# Swapping side chains on a minibinder for a bacterial peroxiredoxin

Our target was a bacterial thioredoxin-dependent peroxiredoxin.

Target sequence: MVEVGQLAPDFELISDREETVRLSDFRGQKVVLYFYPKADTPGCTKQACALRDIHPQVESASTVVIGISPDKPVKLAKFREKYQLPFILLSDPDHQVAEAYGAWGEKRSFGKTYYGIVRSHFAIDEGGHLVEARLNVKPLSTADLALHLVTA

Starting minibinder: EEEREYLEKQERFVNTLAESPEDEIEEIMKRLGLSDRDVQRAMYRLVDKVEEKYGYFPPDVDEDAYMNTETMEKMYEILKEALQEVADEQ

Computed backbone of the complex, before any changes:
């Protein structure tokens, strides 16, 4: 489990455009990083669309939004196109980056227990250090985090 | 083997639906006082209702055709029905 104040775990993942993206590429900017279970499902779409709708404010404040899921790049590309998503979408098919952030674990929904991506979001400062870390977040709360980061 | 694959597809569908719950559905479950066993019964009922309405489910097509935002929002409506039926049987 990551904690506020520590250096956020670095990663190297493939985007929906099949480009290599590293967290450390964004030193000098604030980063809103979030994990979601599956592209183009009701909660994940609600989360992504809320971020899209406020993205101009976030981008103009030199802040980057990165969404990570186990979906393959081709599915992420379809997700971006379908909903006109303007931010970075990265593929973590083995959930290893999610594990490094504590965003993979035991889930309990509809009376069942299973392992999966824990919907979560993180705020990372210009030096690469965590300033916010939340697990089990509701879909709309990530856009609220992003707005607070750029208006405070 | 075919039966096992079918059950695994059903399980993935149910788990995907569960991973993106609407607040409305969670409120219904709380209001109705459903136990974990009751919720599981409602999920089995959901699968039965989907099969009755749409035929063989999950269909023998690409998963993206039936596990997407639009399709799953329709399934939430059927789930509300199943939850109420299970609650009425208590």
């Amino acid at each position: 489990m990551v904690e506020v104040g520590q250096l956020a775990p670095d990663f190297e993942l493939i985007s929906d455009r099949e480009e290599t993206v590293r967290l450390s590429d964004f030193r000098g900017q604030k980063v809103v990083l979030y994990f979601y279970p599956k592209a183009d499902t009701p909660g994940c779409t609600k989360q992504a669309c809320a971020l899209r709708d406020i993205h101009p404010q976030v981008e103009s404040a030199s802040t980057v939004v990165i969404g990570i899921s186990p979906d393959k790049p081709v599915k992420l590309a379809k997700f971006r196109e379908k909903y006109q998503l303007p931010f970075i979408l990265l593929s973590d098919p083995d959930h290893q980056v999610a594990e490094a952030y504590g965003a993979w674990g035991e889930k309990r929904s509809f009376g069942k227990t299973y392992y999966g991506i824990v919907r979560s979001h993180f705020a990372i400062d210009e030096g690469g250090h965590l300033v916010e870390a939340r697990l089990n977040v509701k879909p709309l709360s990530t856009a609220d985090l992003a707005l607070h980061l750029v208006t405070a | 083997e075919e039966e096992r694959e079918y059950l695994e597809k059903q399980e993935r569908f149910v788990n995907t639906l569960a991973e993106s719950p609407e607040d409305e559905i969670e409120e219904i479950m709380k209001r109705l006082g459903l136990s974990d066993r009751d919720v599981q019964r409602a999920m089995y009922r959901l699968v039965d209702k989907v099969e009755e309405k749409y035929g063989y489910f999950p269909p023998d097509v690409d998963e993206d055709a039936y596990m997407n935002t639009e399709t799953m929002e329709k399934m939430y409506e059927i789930l509300k029905e199943a939850l109420q039926e299970v609650a009425d049987e208590q």

The structures here, and every gain, loss and tie, were computed rather than measured.

## Helix 1 and the target's F110 loop

Let's begin with A18I+S20D+M43S. This variant scored far below the parent sequence, meaning the best design so far, and could not be reliably placed on the target. Binder A18 and M43 had both rested against target F110, while binder S20 had grazed target T41. Crowding that aromatic ring with isoleucine, or taking away its methionine neighbour, may have been responsible.

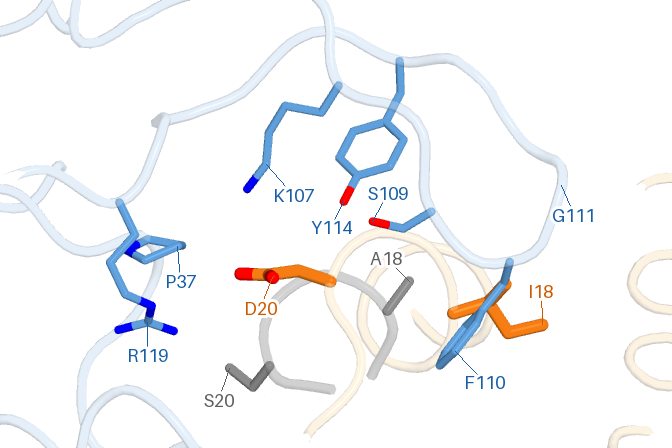
A18I+S20D overlaid on the earlier pose, with old side chains gray, new ones orange, and target residues, including S109, F110 and R119, blue. Only one of the repeated predictions is pictured each time, with dashes for its possible hydrogen bonds; the text counts only contacts that most of the models share.

V14Q+L17A was predicted to impair binding severely, leaving no trustworthy complex. Binder V14 and L17 had only brushed target K112 and F110, respectively, so lost contacts explained little. Perhaps these nonpolar side chains supported helix 1 itself.

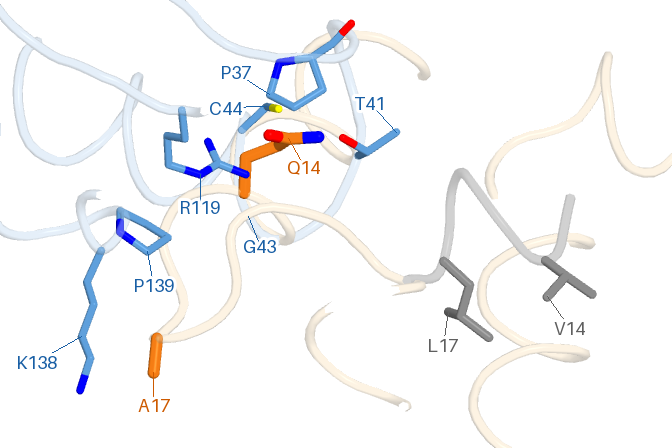
V14Q+L17A overlaid on the earlier pose, near target P37, T41 and R119.

With M29Q+N68I+Y76H, the modelled interaction got much weaker and its geometry became uncertain. Binder M29 had touched target F110, binder Y76 had leaned on target P42, and binder N68 had skimmed target D40 and K82. More polar partners plausibly suited phenylalanine and proline poorly, though no swap was tested alone.

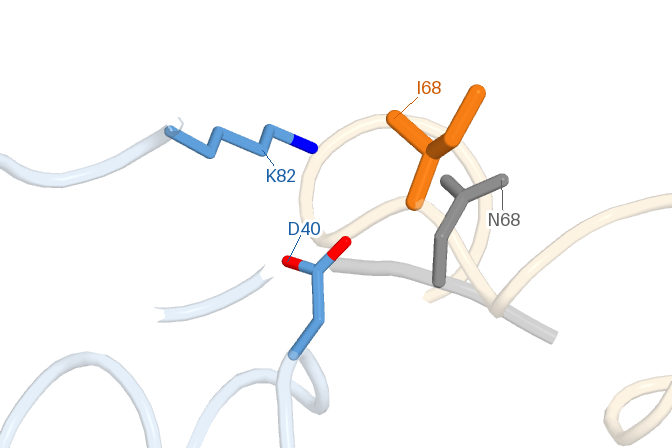
N68I beside target D40 and K82.

A18T+M67Y scored about level with the parent sequence, which was kept. Binder T18 still met target F110, though no longer S109, and tyrosine in the binder's loop lay against target K38 as methionine had. A new salt bridge from binder D64 to target K78 brought no net advantage.

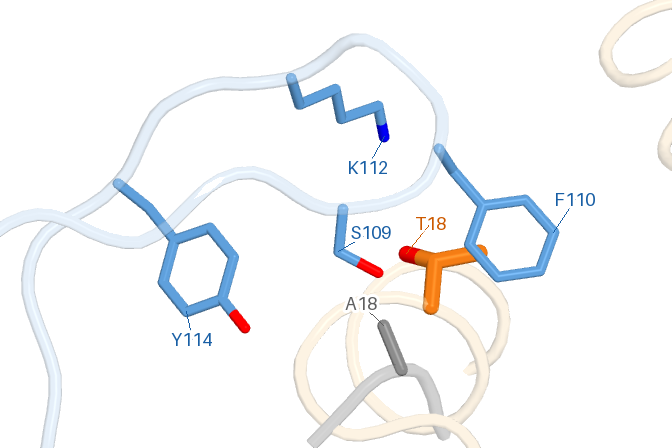
A18T with target S109, F110, K112 and Y114.

## Around the target's P37, K38 and K46

The calculation was also largely indifferent to E19D+M72L. The shorter acid on helix 1 left target P37 and scarcely reached target Y114, which lost its contact with binder N15. On helix 3, leucine covered target T41 and P42 just as methionine had, consistent with their similar size and oily character.

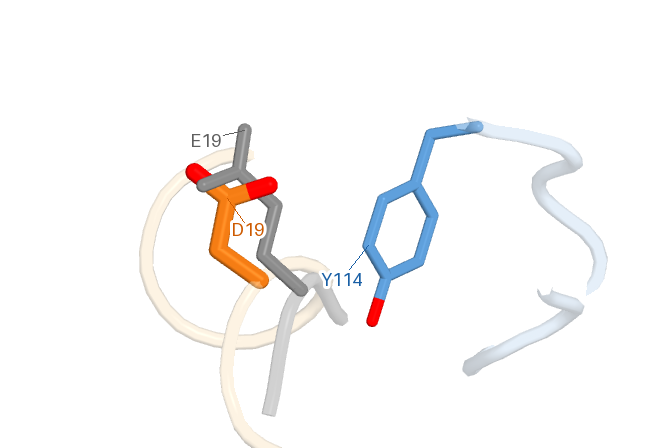
E19D near target Y114, with the old binder overlaid on the new pose.

Next came E22W+D64R+L79E, which was strongly disfavored and gave no dependable binding geometry. Consider what it removed: binder E22 and D64 had paired with target K46 and K75, and binder L79 had touched target F110. An arginine facing a lysine, or an acid against an aromatic ring, could each have been costly.

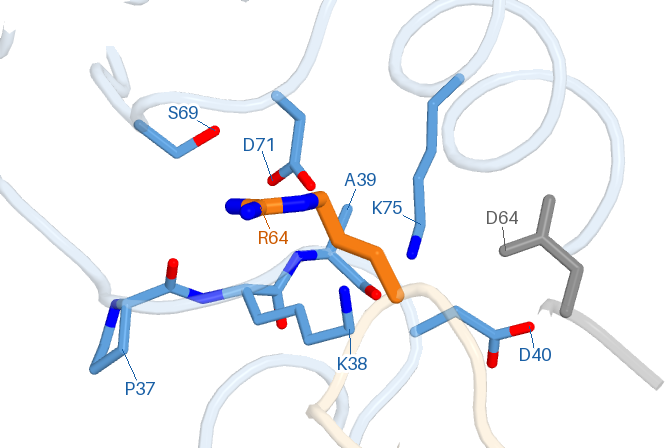
D64R overlaid on the earlier pose, near target K38, D71 and K75.

E19K+I25M scored far below the parent sequence, without a credible docked structure. Binder E19 had lain against target P37, and binder I25 had just reached target F110. Since aspartate had been tolerated at 19, one reading was that positive charge sat badly near target K107 and R119.

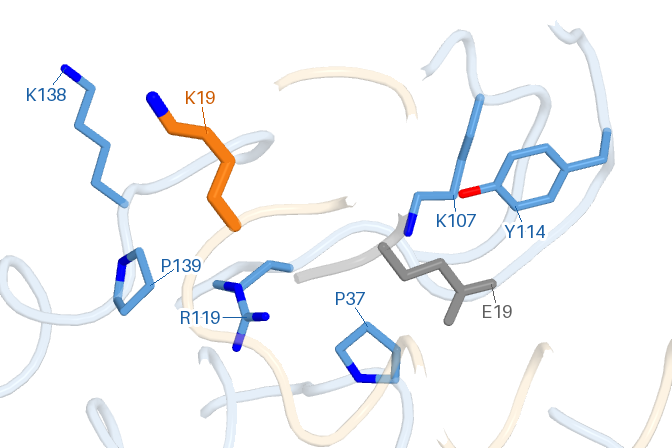
E19K overlaid on the earlier pose, among target P37, K107, Y114 and R119.

A18T+E63D left predicted binding essentially unchanged. This time binder T18 hydrogen-bonded to target S109 while keeping F110, but shortening binder E63 broke its salt bridge to target K38. The effects may have cancelled, or both may have been small.

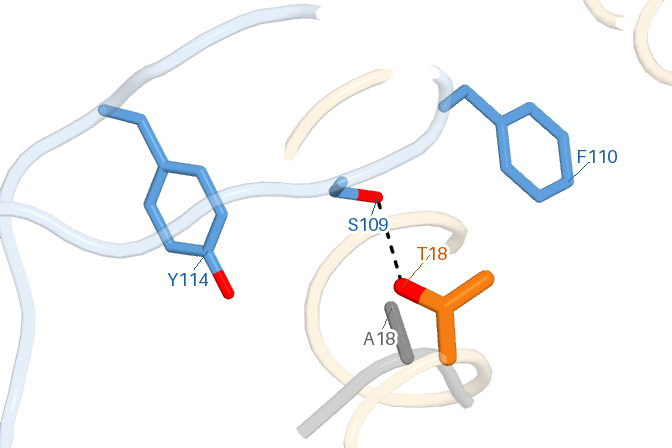
A18T with target S109, F110 and Y114.

E22H+D23N+N68L was heavily disfavored by the calculation, which found no convincing placement. Binder E22 had paired with target K46, while binder D23 had lightly touched target K138, so removing both acids may have cost attraction to these lysines. Binder N68, at the fringe of target D40 and K82, had again become nonpolar, another possible cause. The starting design remained the parent sequence.

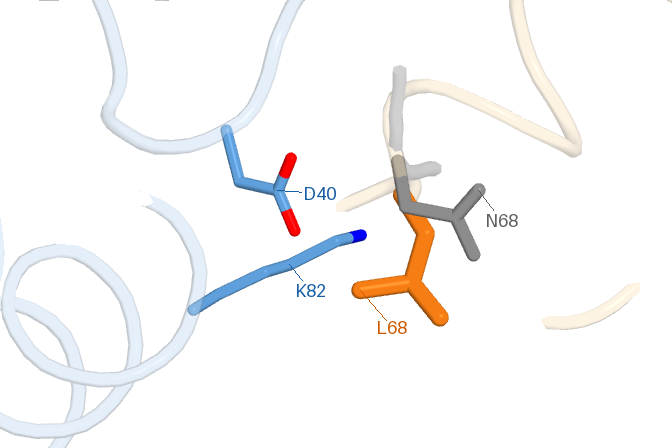
N68L beside target D40 and K82.

## Around the target's T41, P42 and G43

Y6R+S20D was predicted to improve binding, and it became the parent sequence. Binder position 6 had no lasting target contact either way. At 20, however, serine's glancing touch on target T41 gave way to a salt bridge with target R119, making aspartate the likelier contributor. Binder Q40 also gained a hydrogen bond to the backbone of target F110, while binder E22 lost target K46. Recall that our first variant also carried S20D: its companions there now looked the more probable trouble.

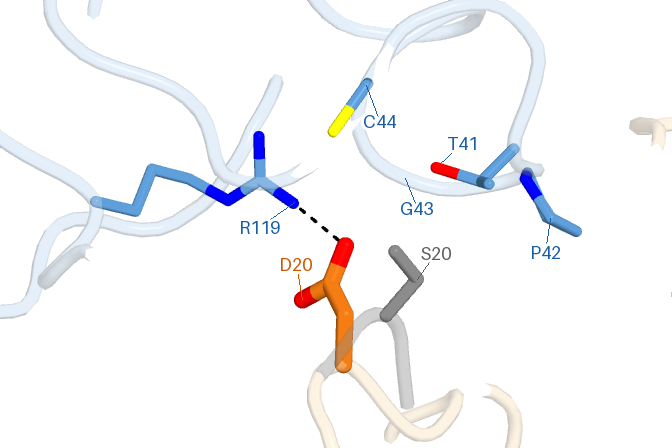
S20D with target T41, P42, G43 and R119.

On that background, E11Q+M72A weakened the modelled interaction. Binder position 11 stayed marginal to target K112, but alanine at 72 reached only target P42, giving up T41. Nearby, binder T69 lost its packing against target D40 and its hydrogen bond to target Y83. Helix 3 may have needed the larger side chain, and new polar contacts from binder E19 and D20 did not make up the difference.

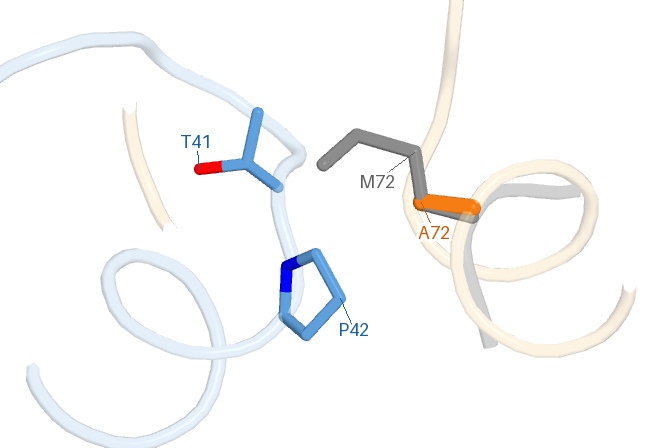
M72A beside target T41 and P42.

What about E19F+M72Y? It too scored below the parent sequence. Binder E19 had been hydrogen-bonding through its backbone to target K107 and Y114; phenylalanine instead lay against target P37, K38 and Y114. Tyrosine at 72 kept target T41 and P42, but binder T69 and E73 lost their respective packing on those residues. Lost hydrogen bonds or a bulky ring displacing its neighbours could have explained the drop.

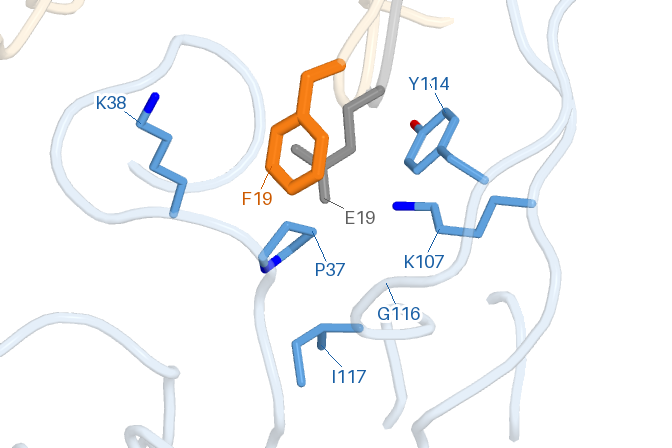
E19F among target P37, K38, K107 and Y114.

P21Q+M67L was favored by the calculation, and both swaps were carried forward. Binder position 21 left target F110 for the edge of P42 and G43, while leucine in the binder's loop settled against target K38, which methionine had only grazed. Binder E19 gained a salt bridge to target K107, and binder D20 traded target R119 for a hydrogen bond to T41. Removing proline may have let helix 1 adjust, and leucine may have suited lysine's hydrocarbon stem; neither effect was isolated.

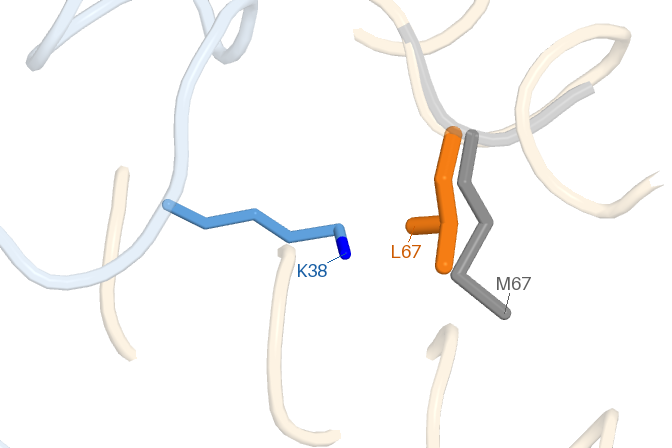
M67L beside target K38.

D20R+E70R was predicted to impair binding greatly, and no reliable complex emerged. Binder D20 had nestled against target T41 and P42, hydrogen-bonding to T41 and the G43 backbone, a niche probably ill suited to a long, positive arginine. Reversing binder E70 might have eased repulsion from target D40, but it removed the acid paired with target K82.

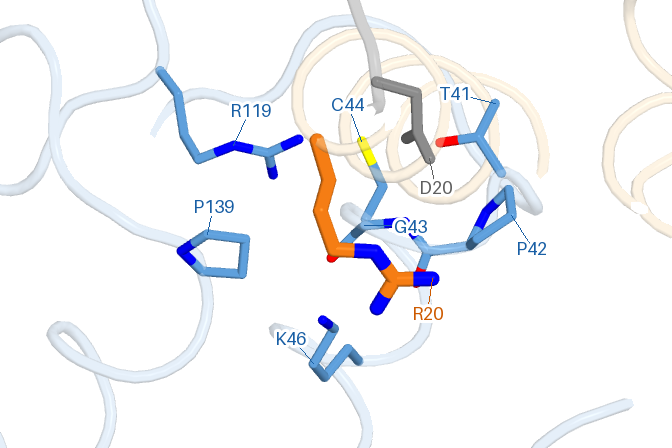
D20R overlaid on the earlier pose, near target T41, P42, G43 and R119.

## The rim of the interface and beyond

With R12D+S35T+A65E, the modelled interaction got weaker. None of these binder positions had held a steady target contact, and afterwards only D12 brushed target K38. Binder D64 gained a salt bridge to target K78 and lost its packing against K75. These shifts offered no clear explanation.

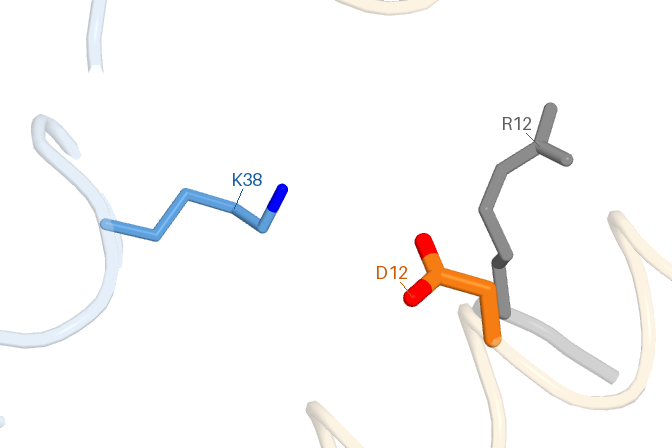
R12D near target K38.

Y44F+P58S+Y76F scored above the parent sequence and replaced it. None of the three binder positions consistently touched the target just before or after the swaps, and the salt bridges from binder E11 and E63 to target K112 and K38 disappeared. Contacts therefore did not explain the gain, though an effect on the binder's own fold was possible.

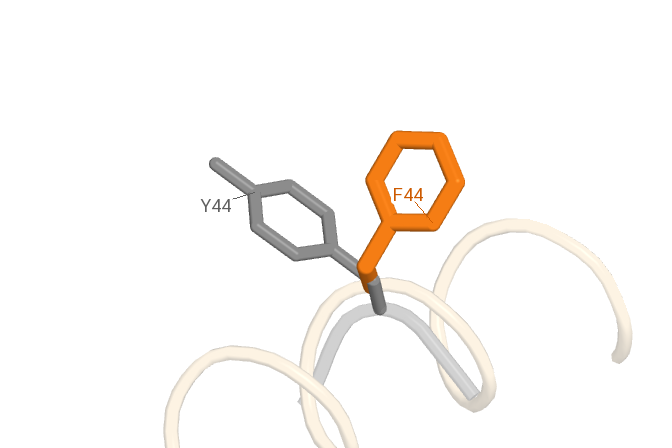
Y44F, with no target residue close enough to draw.

## What this target asked of a binder

That variant was the overall best. It carried Y6R+S20D+P21Q+Y44F+P58S+M67L+Y76F and scored far above the starting design, with a confidently predicted interface.

Final sequence: EEERERLEKQERFVNTLAEDQEDEIEEIMKRLGLSDRDVQRAMFRLVDKVEEKYGYFSPDVDEDAYLNTETMEKMFEILKEALQEVADEQ

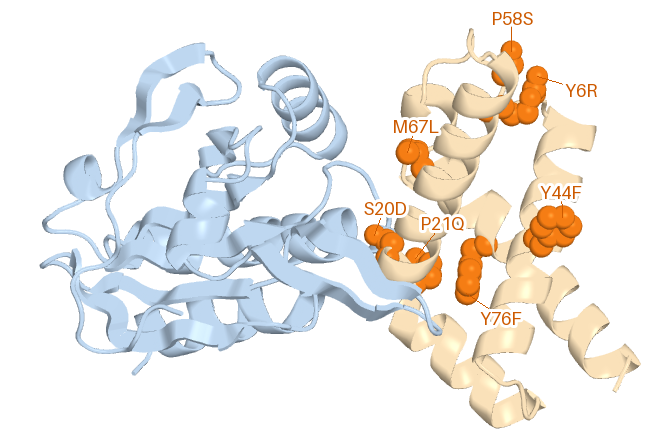
The whole final complex, with the target pale blue, the binder pale orange and side chains changed from the start as orange spheres.

So what did the predictions favor? First came a largely nonpolar cradle for target F110, including binder A18, I25, M29 and V39, with binder Q40 and D36 hydrogen-bonding to that loop's backbone. Threonine was tolerated at 18.

Second came a close fit around target D40 to G43: a short acid at binder position 20, a hydrogen-bonding threonine at 69, which was never swapped, and a medium-sized nonpolar residue at 72. Leucine at 67 covered neighbouring target K38.

Third came acids facing lysines. Binder E19, D23, E24, D64 and E70 paired with target K107, K138, K46, K75 and K82, respectively, although the bridges from binder E11, E22 and E63 appeared dispensable.

The predictions disfavored variants with positive charge at binder positions 19, 20, 64 or 70, polar replacements at 29, 43 or 79, nonpolar ones at 68, or alanine or tyrosine at 72. Because every variant combined swaps, each of these preferences remained an inference.